Substitutions in a nanobody against a Bacteroidota flavodoxin

A leucine stood out on one helix of this flavodoxin from Bacteroidota, with aromatic side chains from our starting nanobody gathered around it. Nothing here was measured in a lab: the structures and the outcomes were all computed predictions.

The target sequence: METAIIYASSHGTTEKVAIQIQHELGAENTHLFNLKSIKTIDLSRFDILVIGGSIHAGQMQGKVKRFCKNNMVDLLQKRVGLFMVGMNEPEFENEFNNAFPELLRKHAITSKCVGGEFLFEKMNFIEKLIVKKVSGISQNVSKIDETKVSQLVHEINSHL

The starting nanobody: QVQLQESGGGLVQPGGSLRLSCAASGFTFSDYDMSWVRQAPGEGREWVSFINYDGREKYYADSVKGRFTIARDNVKNTLYLLMDSLKSDDTAVYYCAKRELDKGGKFKFYWGQGTQVTVSS

Numbering ran sequentially along each chain, with no antibody scheme. That leucine was target L103, and its partners were binder W47 in the framework and F50 and Y59 in CDR2. Binder framework residues V37, R45 and W111 lay against target V73, while CDR3 reached target L76, Q77 and H107.

1. We began with K106L+F107Y in CDR3. Binder K106 had no lasting contact, and F107 rested against target Q77 and H107. Predicted binding with this pair improved, and both substitutions were carried forward. L106 now lay against target D47, K78 and R79, while Y107 kept the old ring's partners and binder R45 left target V73. Leucine may have suited the carbon stems of those charged side chains, though either substitution could have brought the gain.

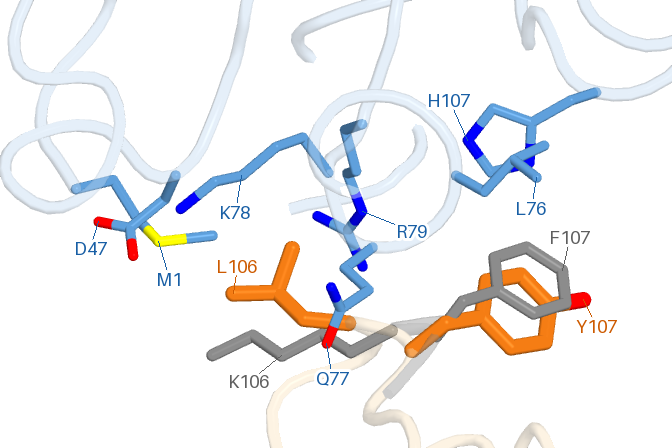
K106L+F107Y near target D47, Q77, K78, R79 and H107, with old side chains gray, new ones orange and target residues blue. In every panel, a dashed line is a polar contact in that particular model; the text goes by what most predictions agree on, which may be fewer bonds.

2. Next came Y107H+K108H in CDR3, where binder Y107 touched target Q77 and H107, and K108 grazed Q77. By the prediction, the pair probably impaired binding severely, and it was dropped. The mutant could not be placed reliably on the target, so no contacts explained the loss.

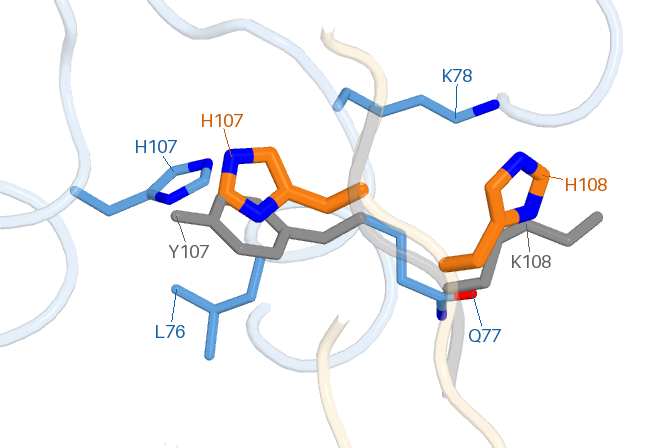
Y107H+K108H beside target L76, Q77, K78 and H107.

3. In R99Y+L106K, the old CDR3 arginine had hydrogen-bonded to target H107, and the leucine had touched target D47, K78 and R79. This pair tended to worsen predicted binding greatly and was set aside. No dependable pose emerged. Restoring lysine may have undone useful nonpolar packing, or the ring at 99 may have fitted poorly.

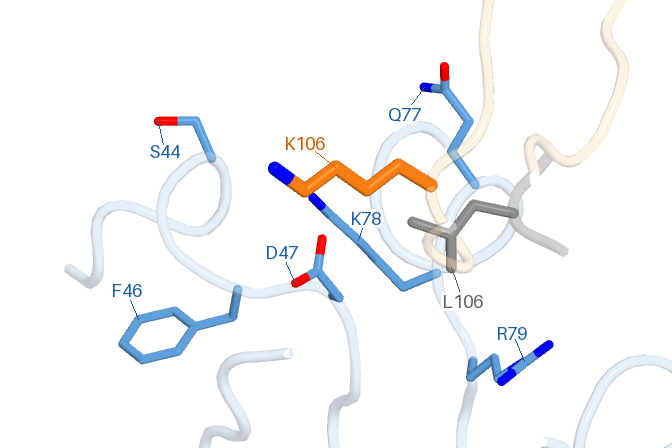
L106K, overlaid on the earlier design's pose, near target D47, Q77, K78 and R79.

4. L106P changed only the binder leucine lying against target D47, K78 and R79. The substitution compromised predicted affinity, so leucine stayed. Proline merely brushed target Q77, although binder Y107 gained a backbone-to-backbone hydrogen bond with that residue. In this version of the loop, the new bond apparently did not repay the lost packing.

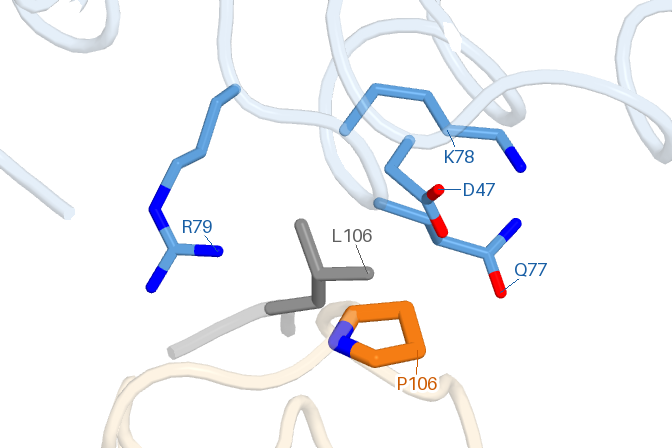
L106P with target D47, Q77, K78 and R79.

5. E57Q+R99Y altered a CDR2 glutamate that had no stable contact in this design, along with the arginine bonded to target H107. Modelled binding was far worse than that of the best design so far, and neither was kept. Neither new side chain held on to the target, and the nanobody shifted: its F50 and Y59 left target L103, Y59 also left target E102, and R45 made backbone hydrogen bonds with target N70, M72 and V73. Tyrosine at 99 was again a suspect, perhaps for its rigid bulk, but it was never tested alone.

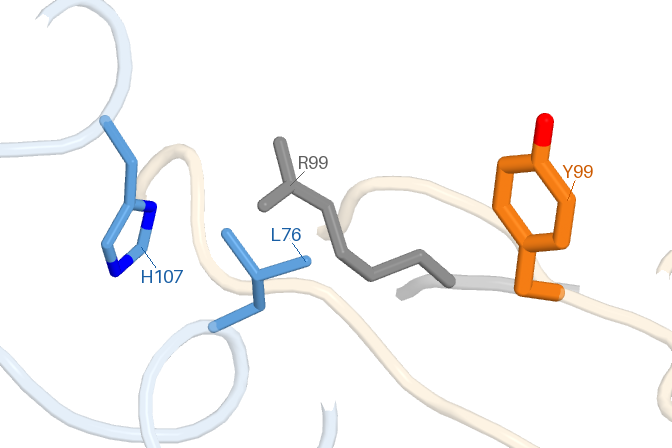
R99Y near target L76 and H107.

6. Y59L+Y107F replaced the CDR2 tyrosine lying across target E102, L103 and K106, and the CDR3 tyrosine against target Q77 and H107. Computed binding with the pair worsened sharply, and both tyrosines stayed. F107 kept its partners, but L59 fell short of target K106, which binder F50 and E57 touched instead. Binder L106 also lost target R79, and F109 lost a backbone hydrogen bond to target Q77. The missing ring at 59 was a plausible cause, though the hydroxyl at 107 may also have mattered.

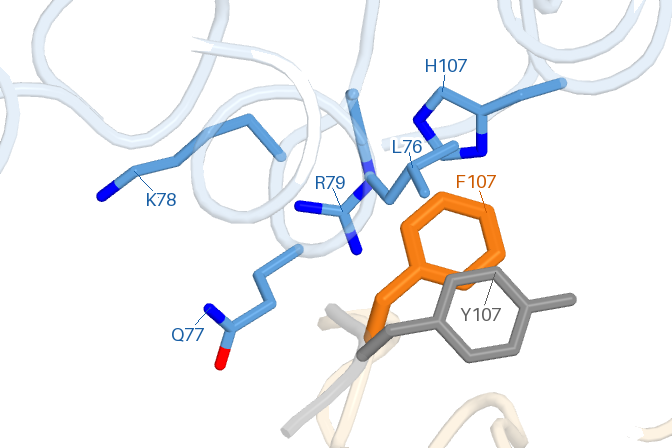
Y107F among target L76, Q77, K78, R79 and H107.

7. R99L put leucine in place of the binder arginine that hydrogen-bonded to target H107. It probably improved binding, as modelled, and it was carried forward. L99 itself had no persistent target contact, but the loop rearranged. Binder Y107 moved its packing from target Q77 to L76 and formed a backbone-to-backbone hydrogen bond there, while L106 traded target D47 for Q77. The benefit therefore seemed indirect, with a smaller, uncharged side chain letting CDR3 settle differently.

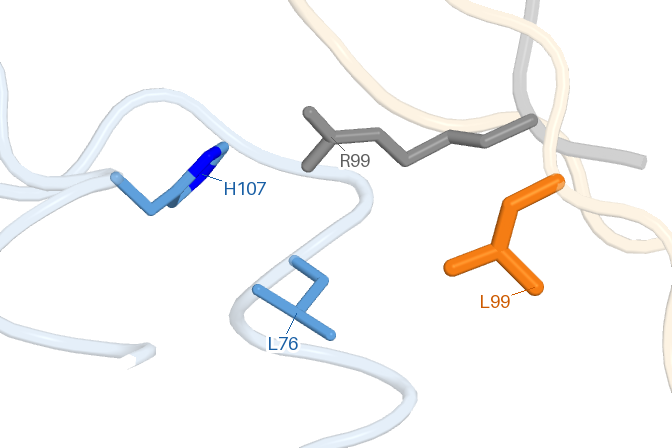
R99L near target L76 and H107.

8. Y59H+Y107W changed the binder rings that covered target E102, L103 and K106 and, in CDR3, target L76. The pair tended to make predicted binding much worse and was discarded. W107 preserved the packing and backbone bond with target L76, but H59 made no lasting contact. Binder F50 lost target L103, E57 lost its salt bridge to target K106, and R45 engaged target N70 and V73. With the losses concentrated in CDR2, the smaller, more polar histidine looked the likelier cause.

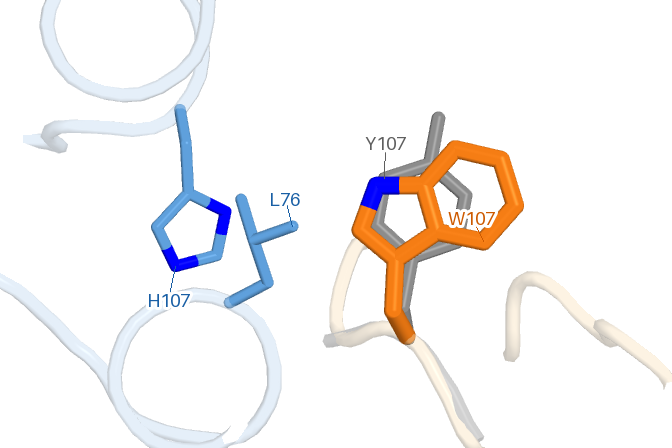
Y107W beside target L76 and H107.

9. Y59F+G104E removed the hydroxyl from the tyrosine on target E102, L103 and K106, and replaced a CDR3 glycine that skimmed target R79. These substitutions left predicted affinity about the same and were not adopted. F59 kept the tyrosine's contacts, suggesting that the ring mattered more than the hydroxyl. E104 formed a salt bridge with target R79 to no evident benefit, perhaps because water competed for both charges.

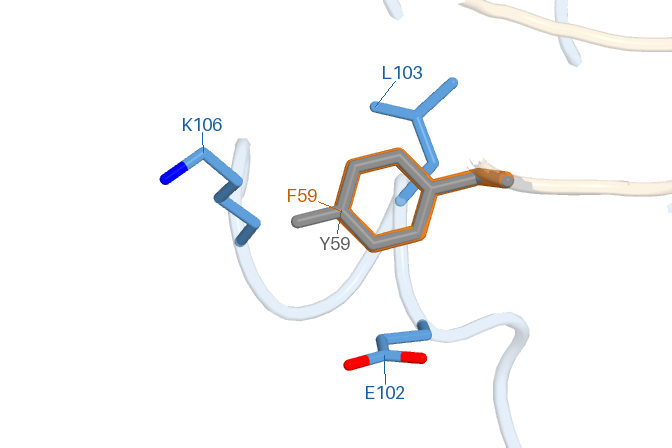
Y59F against target E102, L103 and K106.

10. F109T replaced the CDR3 phenylalanine that spanned target V73, L76 and Q77. Predicted binding was far worse than that of the best design so far, so phenylalanine remained. Threonine touched V73 and hydrogen-bonded to Q77 but no longer reached L76, while binder E46 picked up target K69. A small polar side chain apparently could not stand in for a broad hydrophobic one.

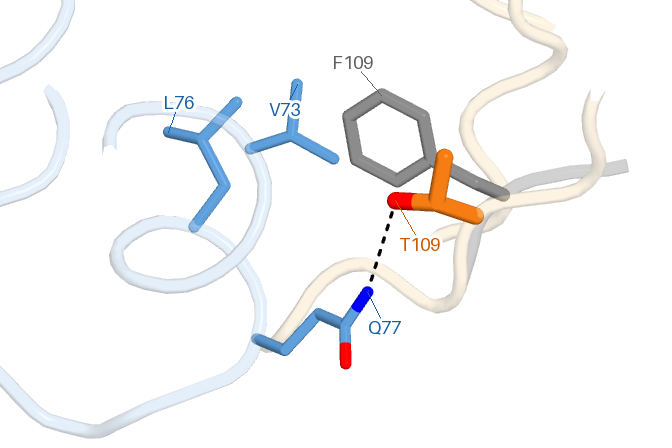
F109T with target V73, L76 and Q77.

11. Y59N+L106W altered both the binder tyrosine on target E102, L103 and K106 and the leucine on target Q77, K78 and R79. Expected binding with this pair fell steeply, and it was rejected. The model gave no trustworthy arrangement of the complex. Losing the ring at 59, crowding the loop at 106, or both could have been responsible.

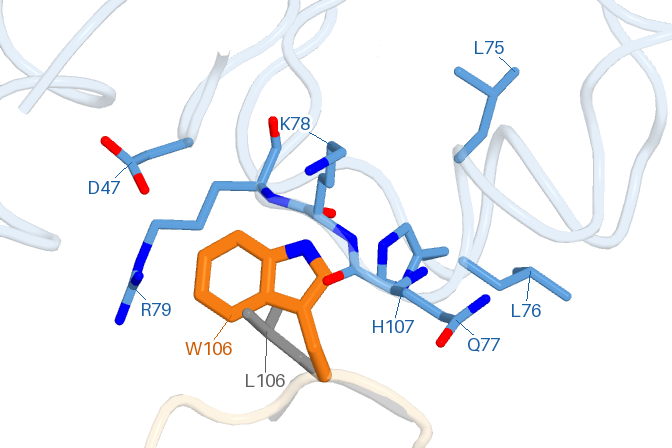
L106W, overlaid on the earlier design's pose, near target L76, Q77, K78 and R79.

12. F109L exchanged the binder ring on target V73, L76 and Q77 for a branched side chain. It probably impaired binding, according to the prediction, and was not kept. Leucine touched only Q77. The loss was milder than with threonine, which suggested that hydrophobic character helped but that the ring's reach was needed too.

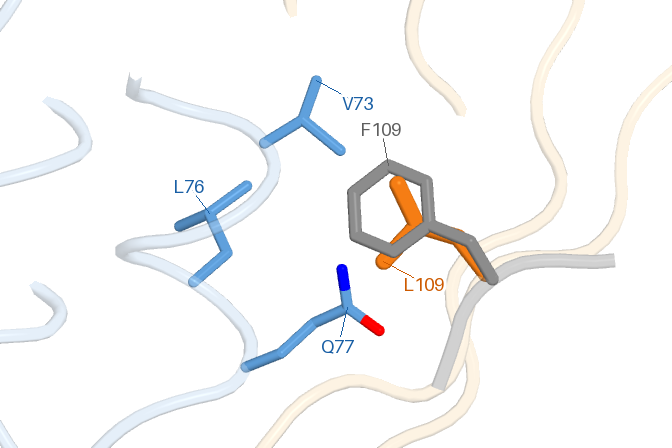
F109L with target V73, L76 and Q77.

13. Y59T changed only the CDR2 tyrosine over target E102, L103 and K106. This substitution tended to worsen computed binding, and tyrosine stayed. Threonine retained just target E102. Here position 59 was isolated, supporting the inference that its ring served to cover the target leucine and the neighbouring lysine's stem.

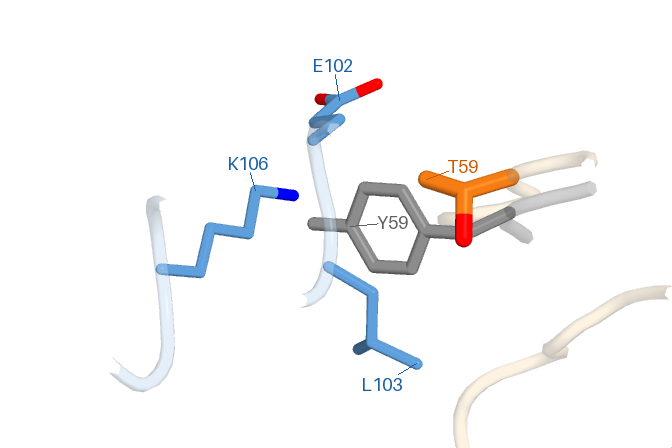
Y59T against target E102, L103 and K106.

14. G104S added a small side chain where the binder glycine had lightly touched target R79. The substitution left predicted affinity essentially unchanged and was not carried forward. Serine hydrogen-bonded to R79, but as with glutamate, a polar contact here seemed to earn about what it cost in displaced water or loop freedom.

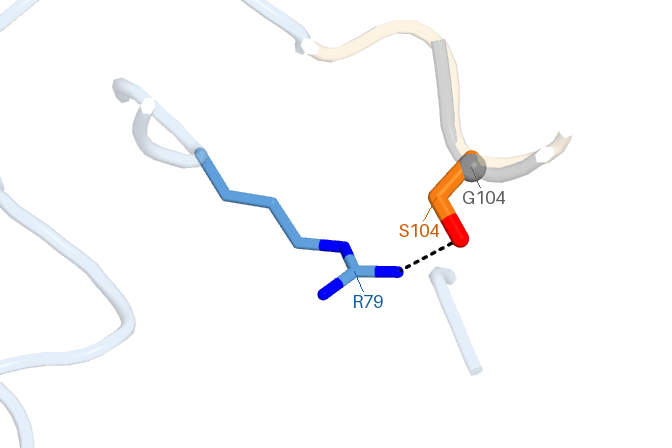
G104S beside target R79.

15. F50E+L106W replaced the CDR2 ring on target L103 and the CDR3 leucine on target Q77, K78 and R79. Modelled binding was far poorer than that of the best design so far, and the pair was dropped. No convincing pose was found. A charge against the target leucine was likely unfavorable, though tryptophan at 106 had now appeared in two such failures and could not be cleared.

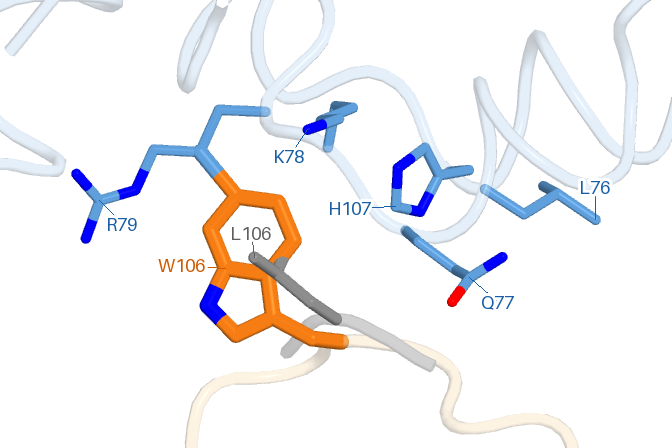
L106W near target L76, Q77, K78, R79 and H107.

16. D102L+L106P changed a CDR3 aspartate with no regular target contact and the leucine on target Q77, K78 and R79. Predicted binding with this pair improved, and both were kept. L102 found no steady partner, while P106 lay against Q77, K78 and R79, packing that proline had lacked in mutant 4. R99L, D102L or both may have shaped a loop that proline could now usefully stiffen, but the contacts alone did not explain the gain.

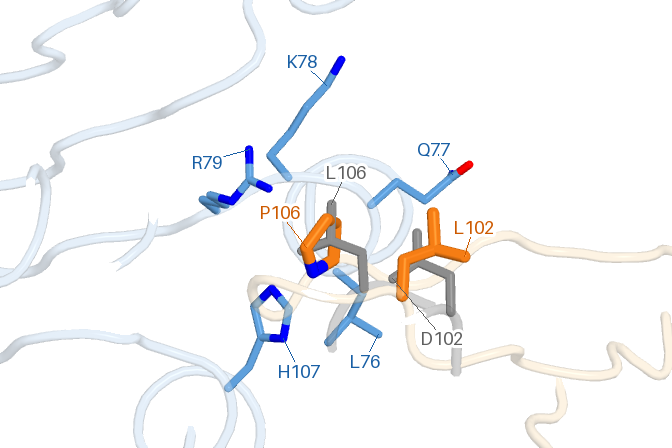
D102L+L106P with target L76, Q77, K78, R79 and H107.

That last mutant was the best overall. It differed from the start by R99L+D102L+K106P+F107Y and was predicted to bind far better, with a confidently modelled interface.

Its sequence: QVQLQESGGGLVQPGGSLRLSCAASGFTFSDYDMSWVRQAPGEGREWVSFINYDGREKYYADSVKGRFTIARDNVKNTLYLLMDSLKSDDTAVYYCAKLELLKGGPYKFYWGQGTQVTVSS

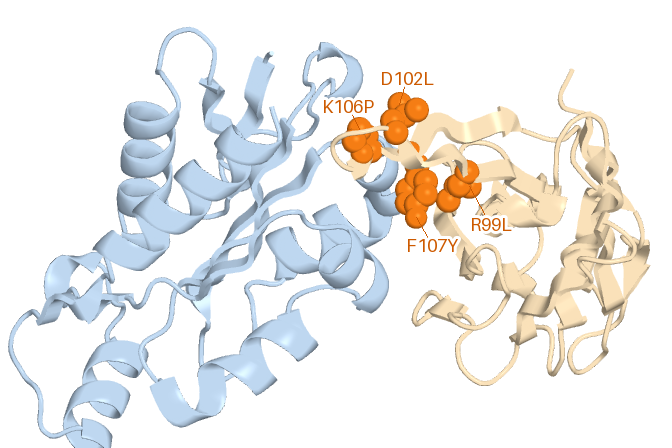
The whole final complex, with the target pale blue, the binder pale orange and side chains that differ from the start as orange spheres.

So what did this target want? The predictions favored aromatic cover for its hydrophobic helical surface: binder W47, F50 and Y59 around target L103, and F109 across target V73 and L76, with binder V37 and W111 also on V73. Phenylalanine appeared acceptable at 59, and binder E57 paired with target K106.

In CDR3, they favored leucine over arginine at 99, and leucine or proline at 106 against target Q77, K78 and R79, with proline succeeding only alongside L99 and L102. Backbone hydrogen bonds completed the fit, from binder Y107 to target L76 and from binder K103 and G104 to target R79. Polar side chains at 104 added no evident benefit.

The predictions argued most directly against giving up the rings at binder positions 59 and 109. They also disfavored mutants carrying glutamate at 50, histidine at 59, tyrosine at 99, tryptophan at 106 or histidines at 107 and 108, although those were tested only in pairs.